# Side-chain swaps in an antibody Fv against a bacterial lipoyl-binding domain

The target, a bacterial lipoyl-binding domain-containing protein, presented an acidic surface interspersed with lysines, small nonpolar patches and exposed backbone. A binder had to accommodate charged and greasy groups side by side.

Target sequence: MHELTVPKMGMDTTEVEILKWIVKVGDNVKKGDPVAEIEFEKATTEIESEVSGVIEEILFKEGDIVDVGSVICRIKND

Starting Fv: VH: QVQLVQSGAEVRKPGASVKVSCKASGDTFSSNSISWVRQAPGQGLEWMGSISIIYDITAYAQKFQGRVTITADESTSTAYMELSSLRSEDTAIYYCARRETNEPGLDSWGKGTLVTVSS VL: DIQMTQSPSTLSASIGDRVTITCRASEGIKNRLAWYQQKPGKAPKLLIYKASTLQSGAPSRFSGSGSGTDFTLTISSLQPDDFATYYCQQNRYNPWTFGGGTKLEIK

All structures and effects were computed from models of the binding interface, not measured. Numbering runs sequentially along each chain, rather than by an antibody scheme. Binder residues are marked VH or VL, and unmarked residues are the target's. Each variant was compared with the parent, the best design up to that point.

## 1. VH Arg99His, VL Lys30His and VL Asn91Tyr

VH Arg99 formed salt bridges with Glu15 and Asp67, VL Lys30 paired with Glu17, and VL Asn91 grazed Glu15. These swaps sharply reduced predicted binding. No reliable pose emerged, plausibly because histidine, shorter and mostly neutral, could not sustain the salt bridges.

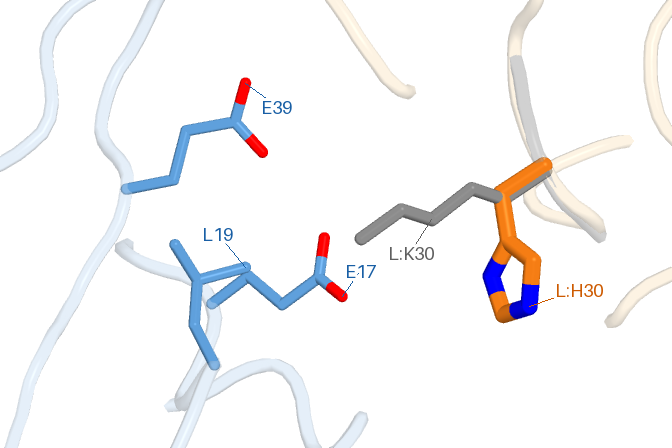
VL Lys30His is overlaid on the parent's pose near Glu17, Leu19 and Glu39, with the old side chain gray, the new one orange and target residues blue. Throughout, dashed lines are the polar contacts of just the one model drawn; some don't hold up in repeat predictions, and the text doesn't count them.

## 2. VH Tyr55Glu, VH Asn102Val and VL Arg92Gly

VH Tyr55 lay against Val68, Gly69 and Ser70, hydrogen-bonding to the Gly69 backbone. VH Asn102 touched Phe60 and bonded to the Asp67 backbone, while VL Arg92 paired with Glu39. The variant was dropped, with far weaker predicted binding. Its placement was uncertain, and lost polar contacts or the added negative charge could have been responsible.

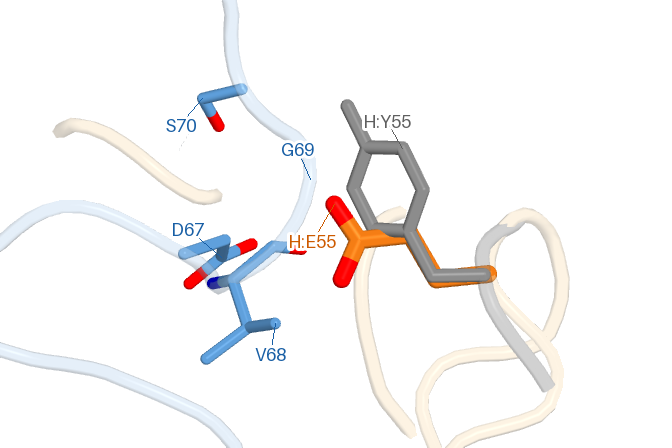
VH Tyr55Glu is overlaid on the parent's pose beside Asp67, Val68, Gly69 and Ser70.

## 3. VH Tyr55His and VL Glu27Leu

VH Tyr55 covered the Val68 loop, and VL Glu27 formed a salt bridge with Lys42. For this variant, modelled binding deteriorated. No dependable pose was found. Leucine could not pair with Lys42, a possible cause, although the histidine may have contributed.

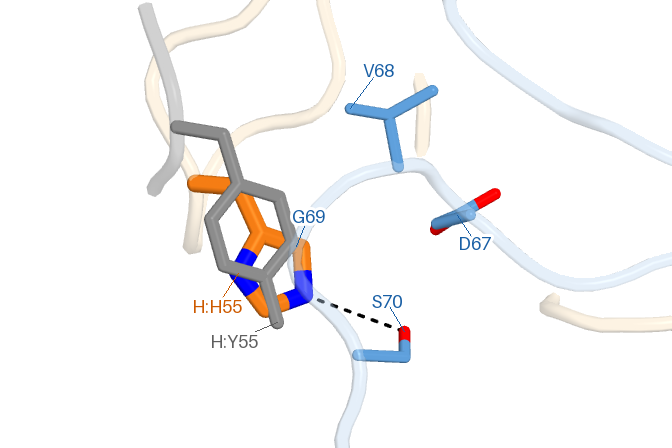
VH Tyr55His is shown with Asp67, Val68, Gly69 and Ser70.

## 4. VH Tyr55Gln and VH Thr101Lys

VH Tyr55 contacted the Val68 loop, and VH Thr101 rested against Asp67. Predicted affinity was essentially unaltered, and the parent was retained. The glutamine touched Lys8 and Val68, its backbone bonding to Lys8, while the lysine only brushed Asp67 and Ser70. VH Asn102 gained hydrogen bonds to Asp67 and Ser70, but VH Tyr60 and VL Asn94 lost theirs to Asp12, perhaps cancelling the benefit.

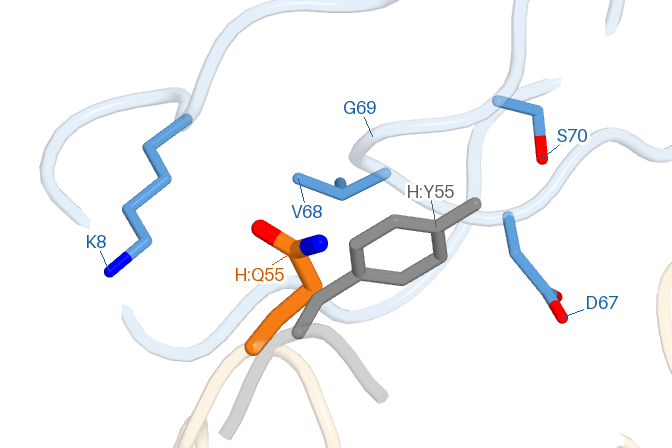
VH Tyr55Gln is shown with Lys8, Val68 and Gly69.

## 5. VL Glu27Asn

VL Glu27 paired with Lys42. Introduced alone, this swap severely compromised predicted affinity. The complex could not be placed with confidence. Together with variant 3, this suggested that Lys42 needed a negatively charged partner here.

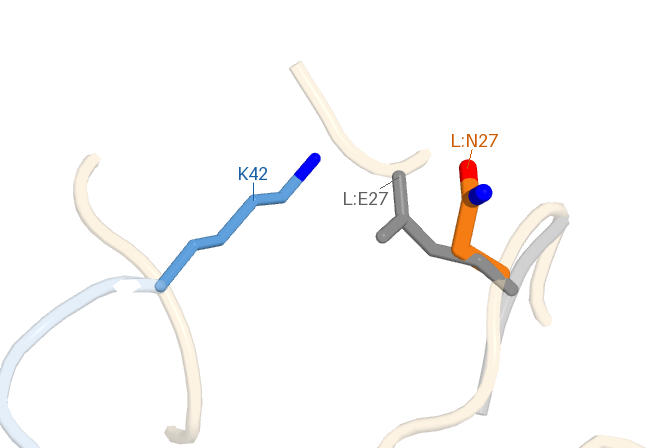
VL Glu27Asn is shown with Lys42.

## 6. VL Thr53Asn

VL Thr53, in CDR-L2, had no persistent target contact. The swap left predicted binding much as it was and was not adopted. Asparagine made no steady contact either, so the position probably lay outside the interface.

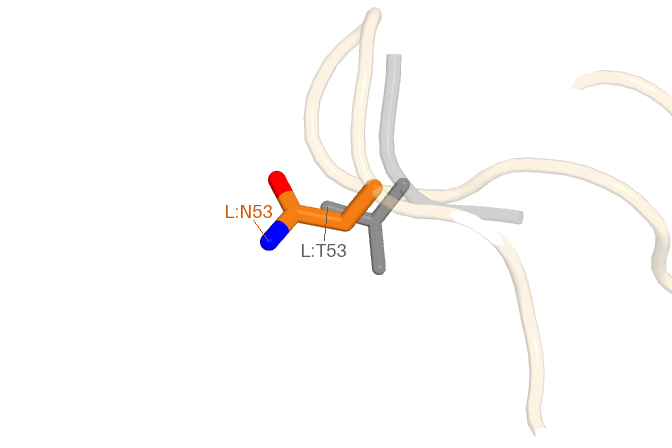
VL Thr53Asn is shown with no target residue close enough to draw.

## 7. VL Arg32Thr and VL Trp96Tyr

VL Arg32 bonded to the Gly63 backbone and lay against Ile65, while VL Trp96 grazed Glu15. The variant brought no predicted gain or loss and was set aside. Threonine lost the arginine's contacts, and tyrosine only skimmed Thr14, Glu15 and Glu41. New bonds from VH Asn102 to Asp67 and Ser70 may have compensated.

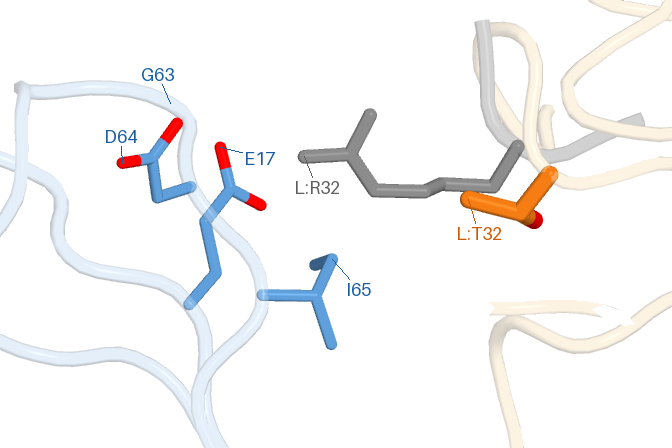
VL Arg32Thr is shown with Glu17, Gly63, Asp64 and Ile65.

## 8. VH Ser52Leu and VH Thr101Lys

VH Ser52 made no steady contact, and VH Thr101 touched Asp67. For this variant, predicted binding improved, and it became the parent. Leucine nestled against Thr14, Asp67 and Val68, whereas lysine only brushed Asp67 and Ser70. VH Asn102 engaged those two residues more closely, and VL Asn94 lost its bond to Asp12. Nonpolar filling by leucine was a plausible explanation, but neither swap was tested alone.

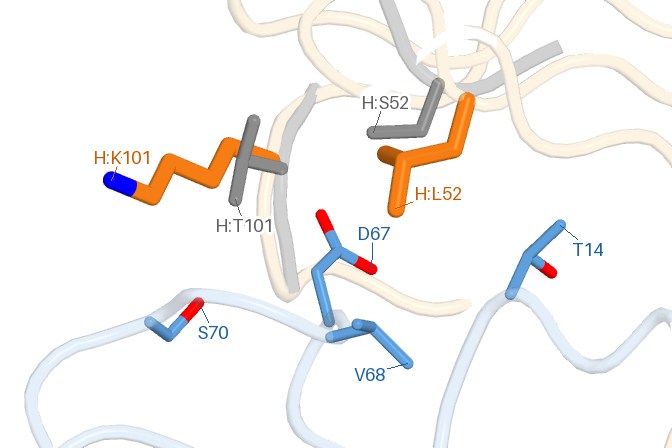
VH Ser52Leu and VH Thr101Lys are shown with Thr14, Asp67, Val68 and Ser70.

## 9. VH Asn102Thr

VH Asn102 now contacted Phe60, Val66 and Asp67 and hydrogen-bonded with Asp67 and Ser70. Predicted affinity was compromised. Threonine kept only the Phe60 contact, and a new salt bridge from VL Lys30 to Glu39 did not make up the difference. The shorter, branched side chain probably could not reproduce the amide's bonding geometry.

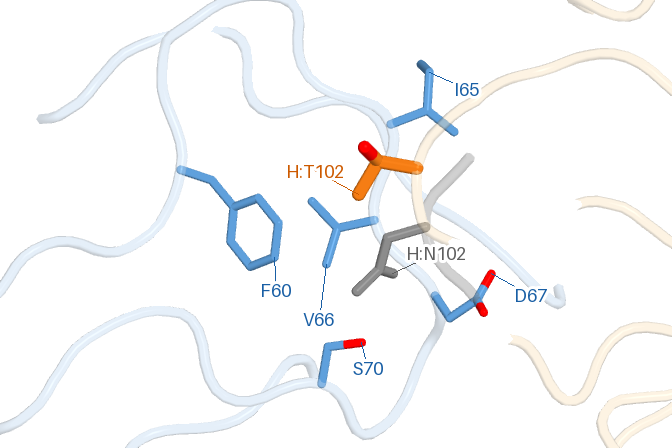
VH Asn102Thr is shown with Phe60, Val66, Asp67 and Ser70.

## 10. VH Ala59Val, VH Asn102Lys and VL Arg32Leu

VH Ala59 grazed Asp12 and Thr14, and VH Asn102 bonded to Asp67 and Ser70. In this parent, VL Arg32 paired with Glu15 and touched Ile65. Introduced together, the swaps gave much poorer predicted affinity. No trustworthy pose resulted. Losing the asparagine was a likely factor, given variant 9, though the other swaps could also have mattered.

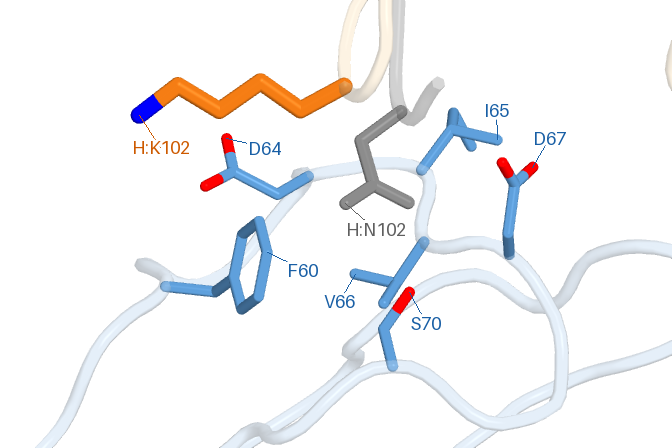
VH Asn102Lys is shown with Phe60, Val66, Asp67 and Ser70.

## 11. VH Tyr55Gln

VH Tyr55 lay against Val68 and Gly69 and bonded to the Gly69 backbone. This time the swap boosted predicted binding and was carried forward. Glutamine bonded to the Val68 backbone, VH Ala59 reached Thr13, and VL Asn94 regained its Asp12 bond, although VH Ile57 left Thr14. This variant differed from variant 4 only by VH Leu52, suggesting that leucine and the slimmer amide worked well together.

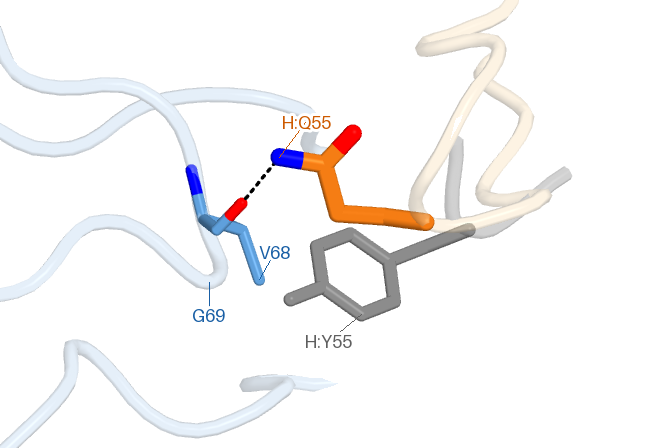
VH Tyr55Gln is shown with Val68 and Gly69.

## 12. VH Ile57His and VL Thr53Asn

VH Ile57 rested on Val68, while VL Thr53 had no steady partner. The variant was dropped for weaker predicted binding. Histidine shifted to Lys8 and Thr14 and bonded to the Thr13 backbone, while VH Tyr60 lost its Asp12 bond. The VL swap again made no contact and had been neutral alone, which pointed to histidine as a poorer partner for Val68.

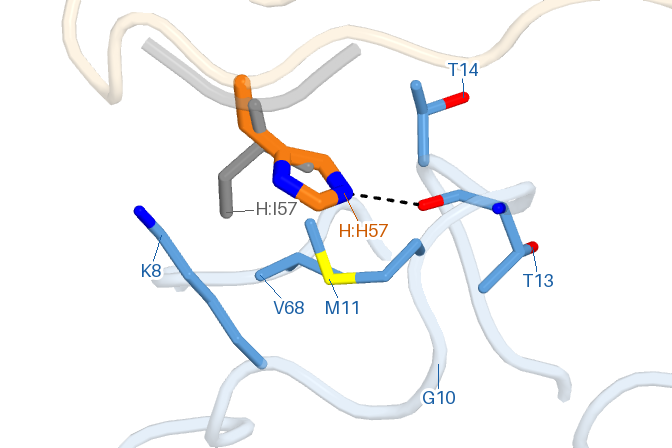
VH Ile57His is shown with Lys8, Thr13, Thr14 and Val68.

## 13. VH Thr28Asp, VH Glu100Lys and VH Gly105Arg

None of the original residues, one in CDR-H1 and two in CDR-H3, steadily touched the target. For this variant, modelled binding improved, and all three swaps entered the parent. The new residues made no steady contacts either, but VH Pro104 settled against Ile65. Direct contacts explained little, although greater net positive charge or a reshaped CDR-H3 may have suited the acidic surface.

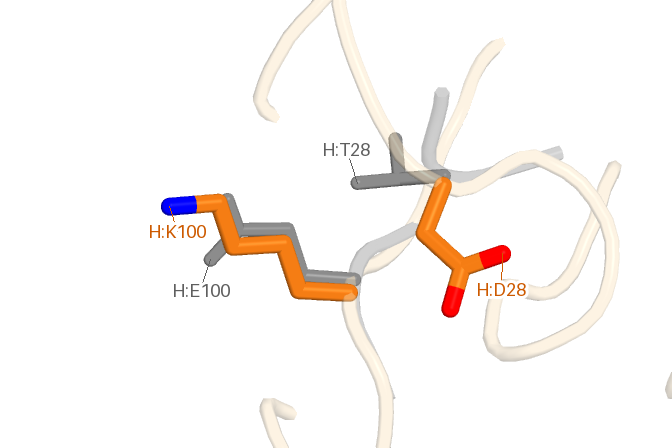
VH Thr28Asp and VH Glu100Lys are shown with no target residue close enough to draw.

## 14. VH Gln55Met, VL Lys30His and VL Tyr93Glu

VH Gln55 bonded to the Val68 backbone, and VL Lys30 paired with Glu17. VL Tyr93 bonded to Glu39 and lay along Glu41 and Lys42. Predicted affinity declined. Methionine touched Val68 and Gly69 without a hydrogen bond, and histidine reduced the Glu17 salt bridge to a hydrogen bond. The new glutamate paired with Lys42 but approached Glu41, where repulsion may have added to these losses.

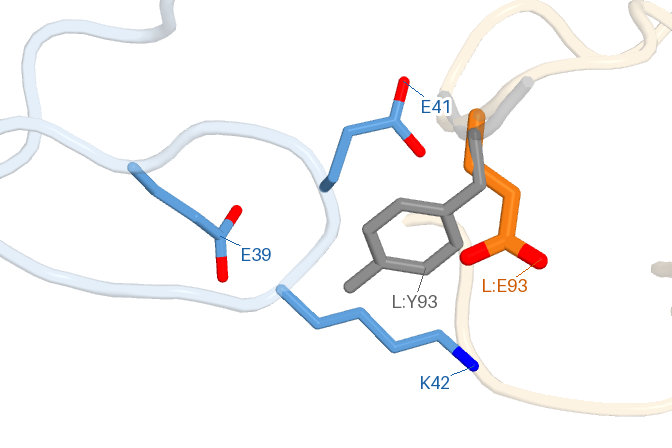
VL Tyr93Glu is shown with Glu39, Glu41 and Lys42.

## 15. VH Leu52Phe, VL Lys30Val and VL Arg32Lys

VH Leu52 contacted Thr14, Asp67 and Val68. VL Lys30 paired with Glu17, and VL Arg32 engaged Glu15 and Ile65. Introduced into the parent, these swaps lowered predicted affinity. Phenylalanine lost Val68, valine made no steady contact, and lysine kept Ile65 but traded Glu15 for the Gly63 backbone. VL Arg92 picked up Glu17, while VL Tyr93 and VL Asn94 released Glu41. The cost was probably shared among several changes.

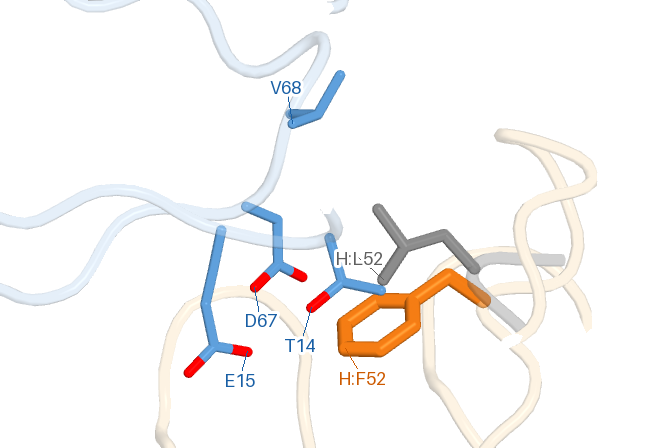
VH Leu52Phe is shown with Thr14, Glu15, Asp67 and Val68.

## 16. VH Thr58Ile, VH Asn102Asp and VL Tyr93Ser

VH Thr58 skimmed Asp12, Thr13 and Thr14, VH Asn102 bonded to Asp67 and Ser70, and VL Tyr93 spanned Glu39, Glu41 and Lys42. These swaps reduced predicted binding. Isoleucine remained peripheral, and serine offered only a hydrogen bond to Glu41. Aspartate preserved the asparagine's contacts but placed negative charge beside Asp67. That repulsion and the missing aromatic ring were both plausible causes.

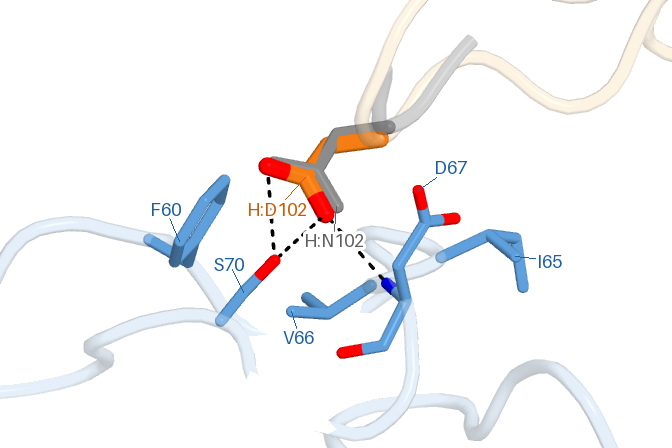
VH Asn102Asp is shown with Phe60, Val66, Asp67 and Ser70.

## The final design and the target's preferences

Variant 13 was the best overall, with a confidently modelled interface and far better predicted binding than the start. It carried VH Thr28Asp, Ser52Leu, Tyr55Gln, Glu100Lys, Thr101Lys and Gly105Arg, with VL unchanged.

Final Fv: VH: QVQLVQSGAEVRKPGASVKVSCKASGDDFSSNSISWVRQAPGQGLEWMGSILIIQDITAYAQKFQGRVTITADESTSTAYMELSSLRSEDTAIYYCARRKKNEPRLDSWGKGTLVTVSS VL: DIQMTQSPSTLSASIGDRVTITCRASEGIKNRLAWYQQKPGKAPKLLIYKASTLQSGAPSRFSGSGSGTDFTLTISSLQPDDFATYYCQQNRYNPWTFGGGTKLEIK

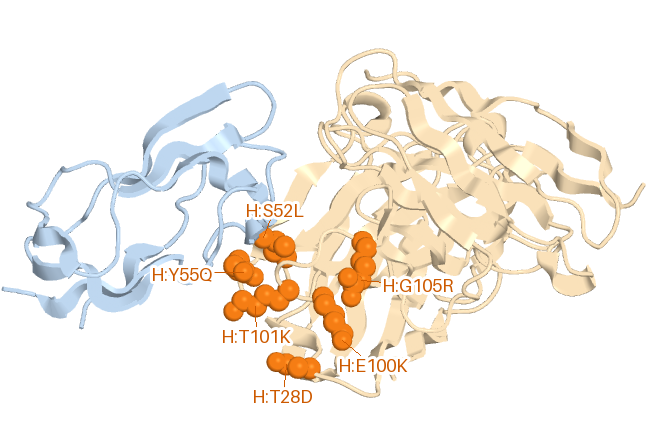
The final complex is shown with the target pale blue, the binder pale orange and side chains that differ from the start as orange spheres.

The predictions favored aliphatic side chains at VH 52 and 57 around Val68, with neutral amides at VH 55 and 102 to bond with the adjoining backbone. They also favored keeping VL Glu27 opposite Lys42 and VL Tyr93 across Glu39, Glu41 and Lys42. Long, positively charged side chains at VH 99 and VL 30, 32 and 92 met the target's carboxylates, although these positions were only changed in combination and VL Arg32 was dispensable in one variant. The models argued against neutralizing VL Glu27 or replacing VH Asn102 and, less directly, against removing positive partners from the acidic surface or adding negative charge beside Asp67 or Glu41.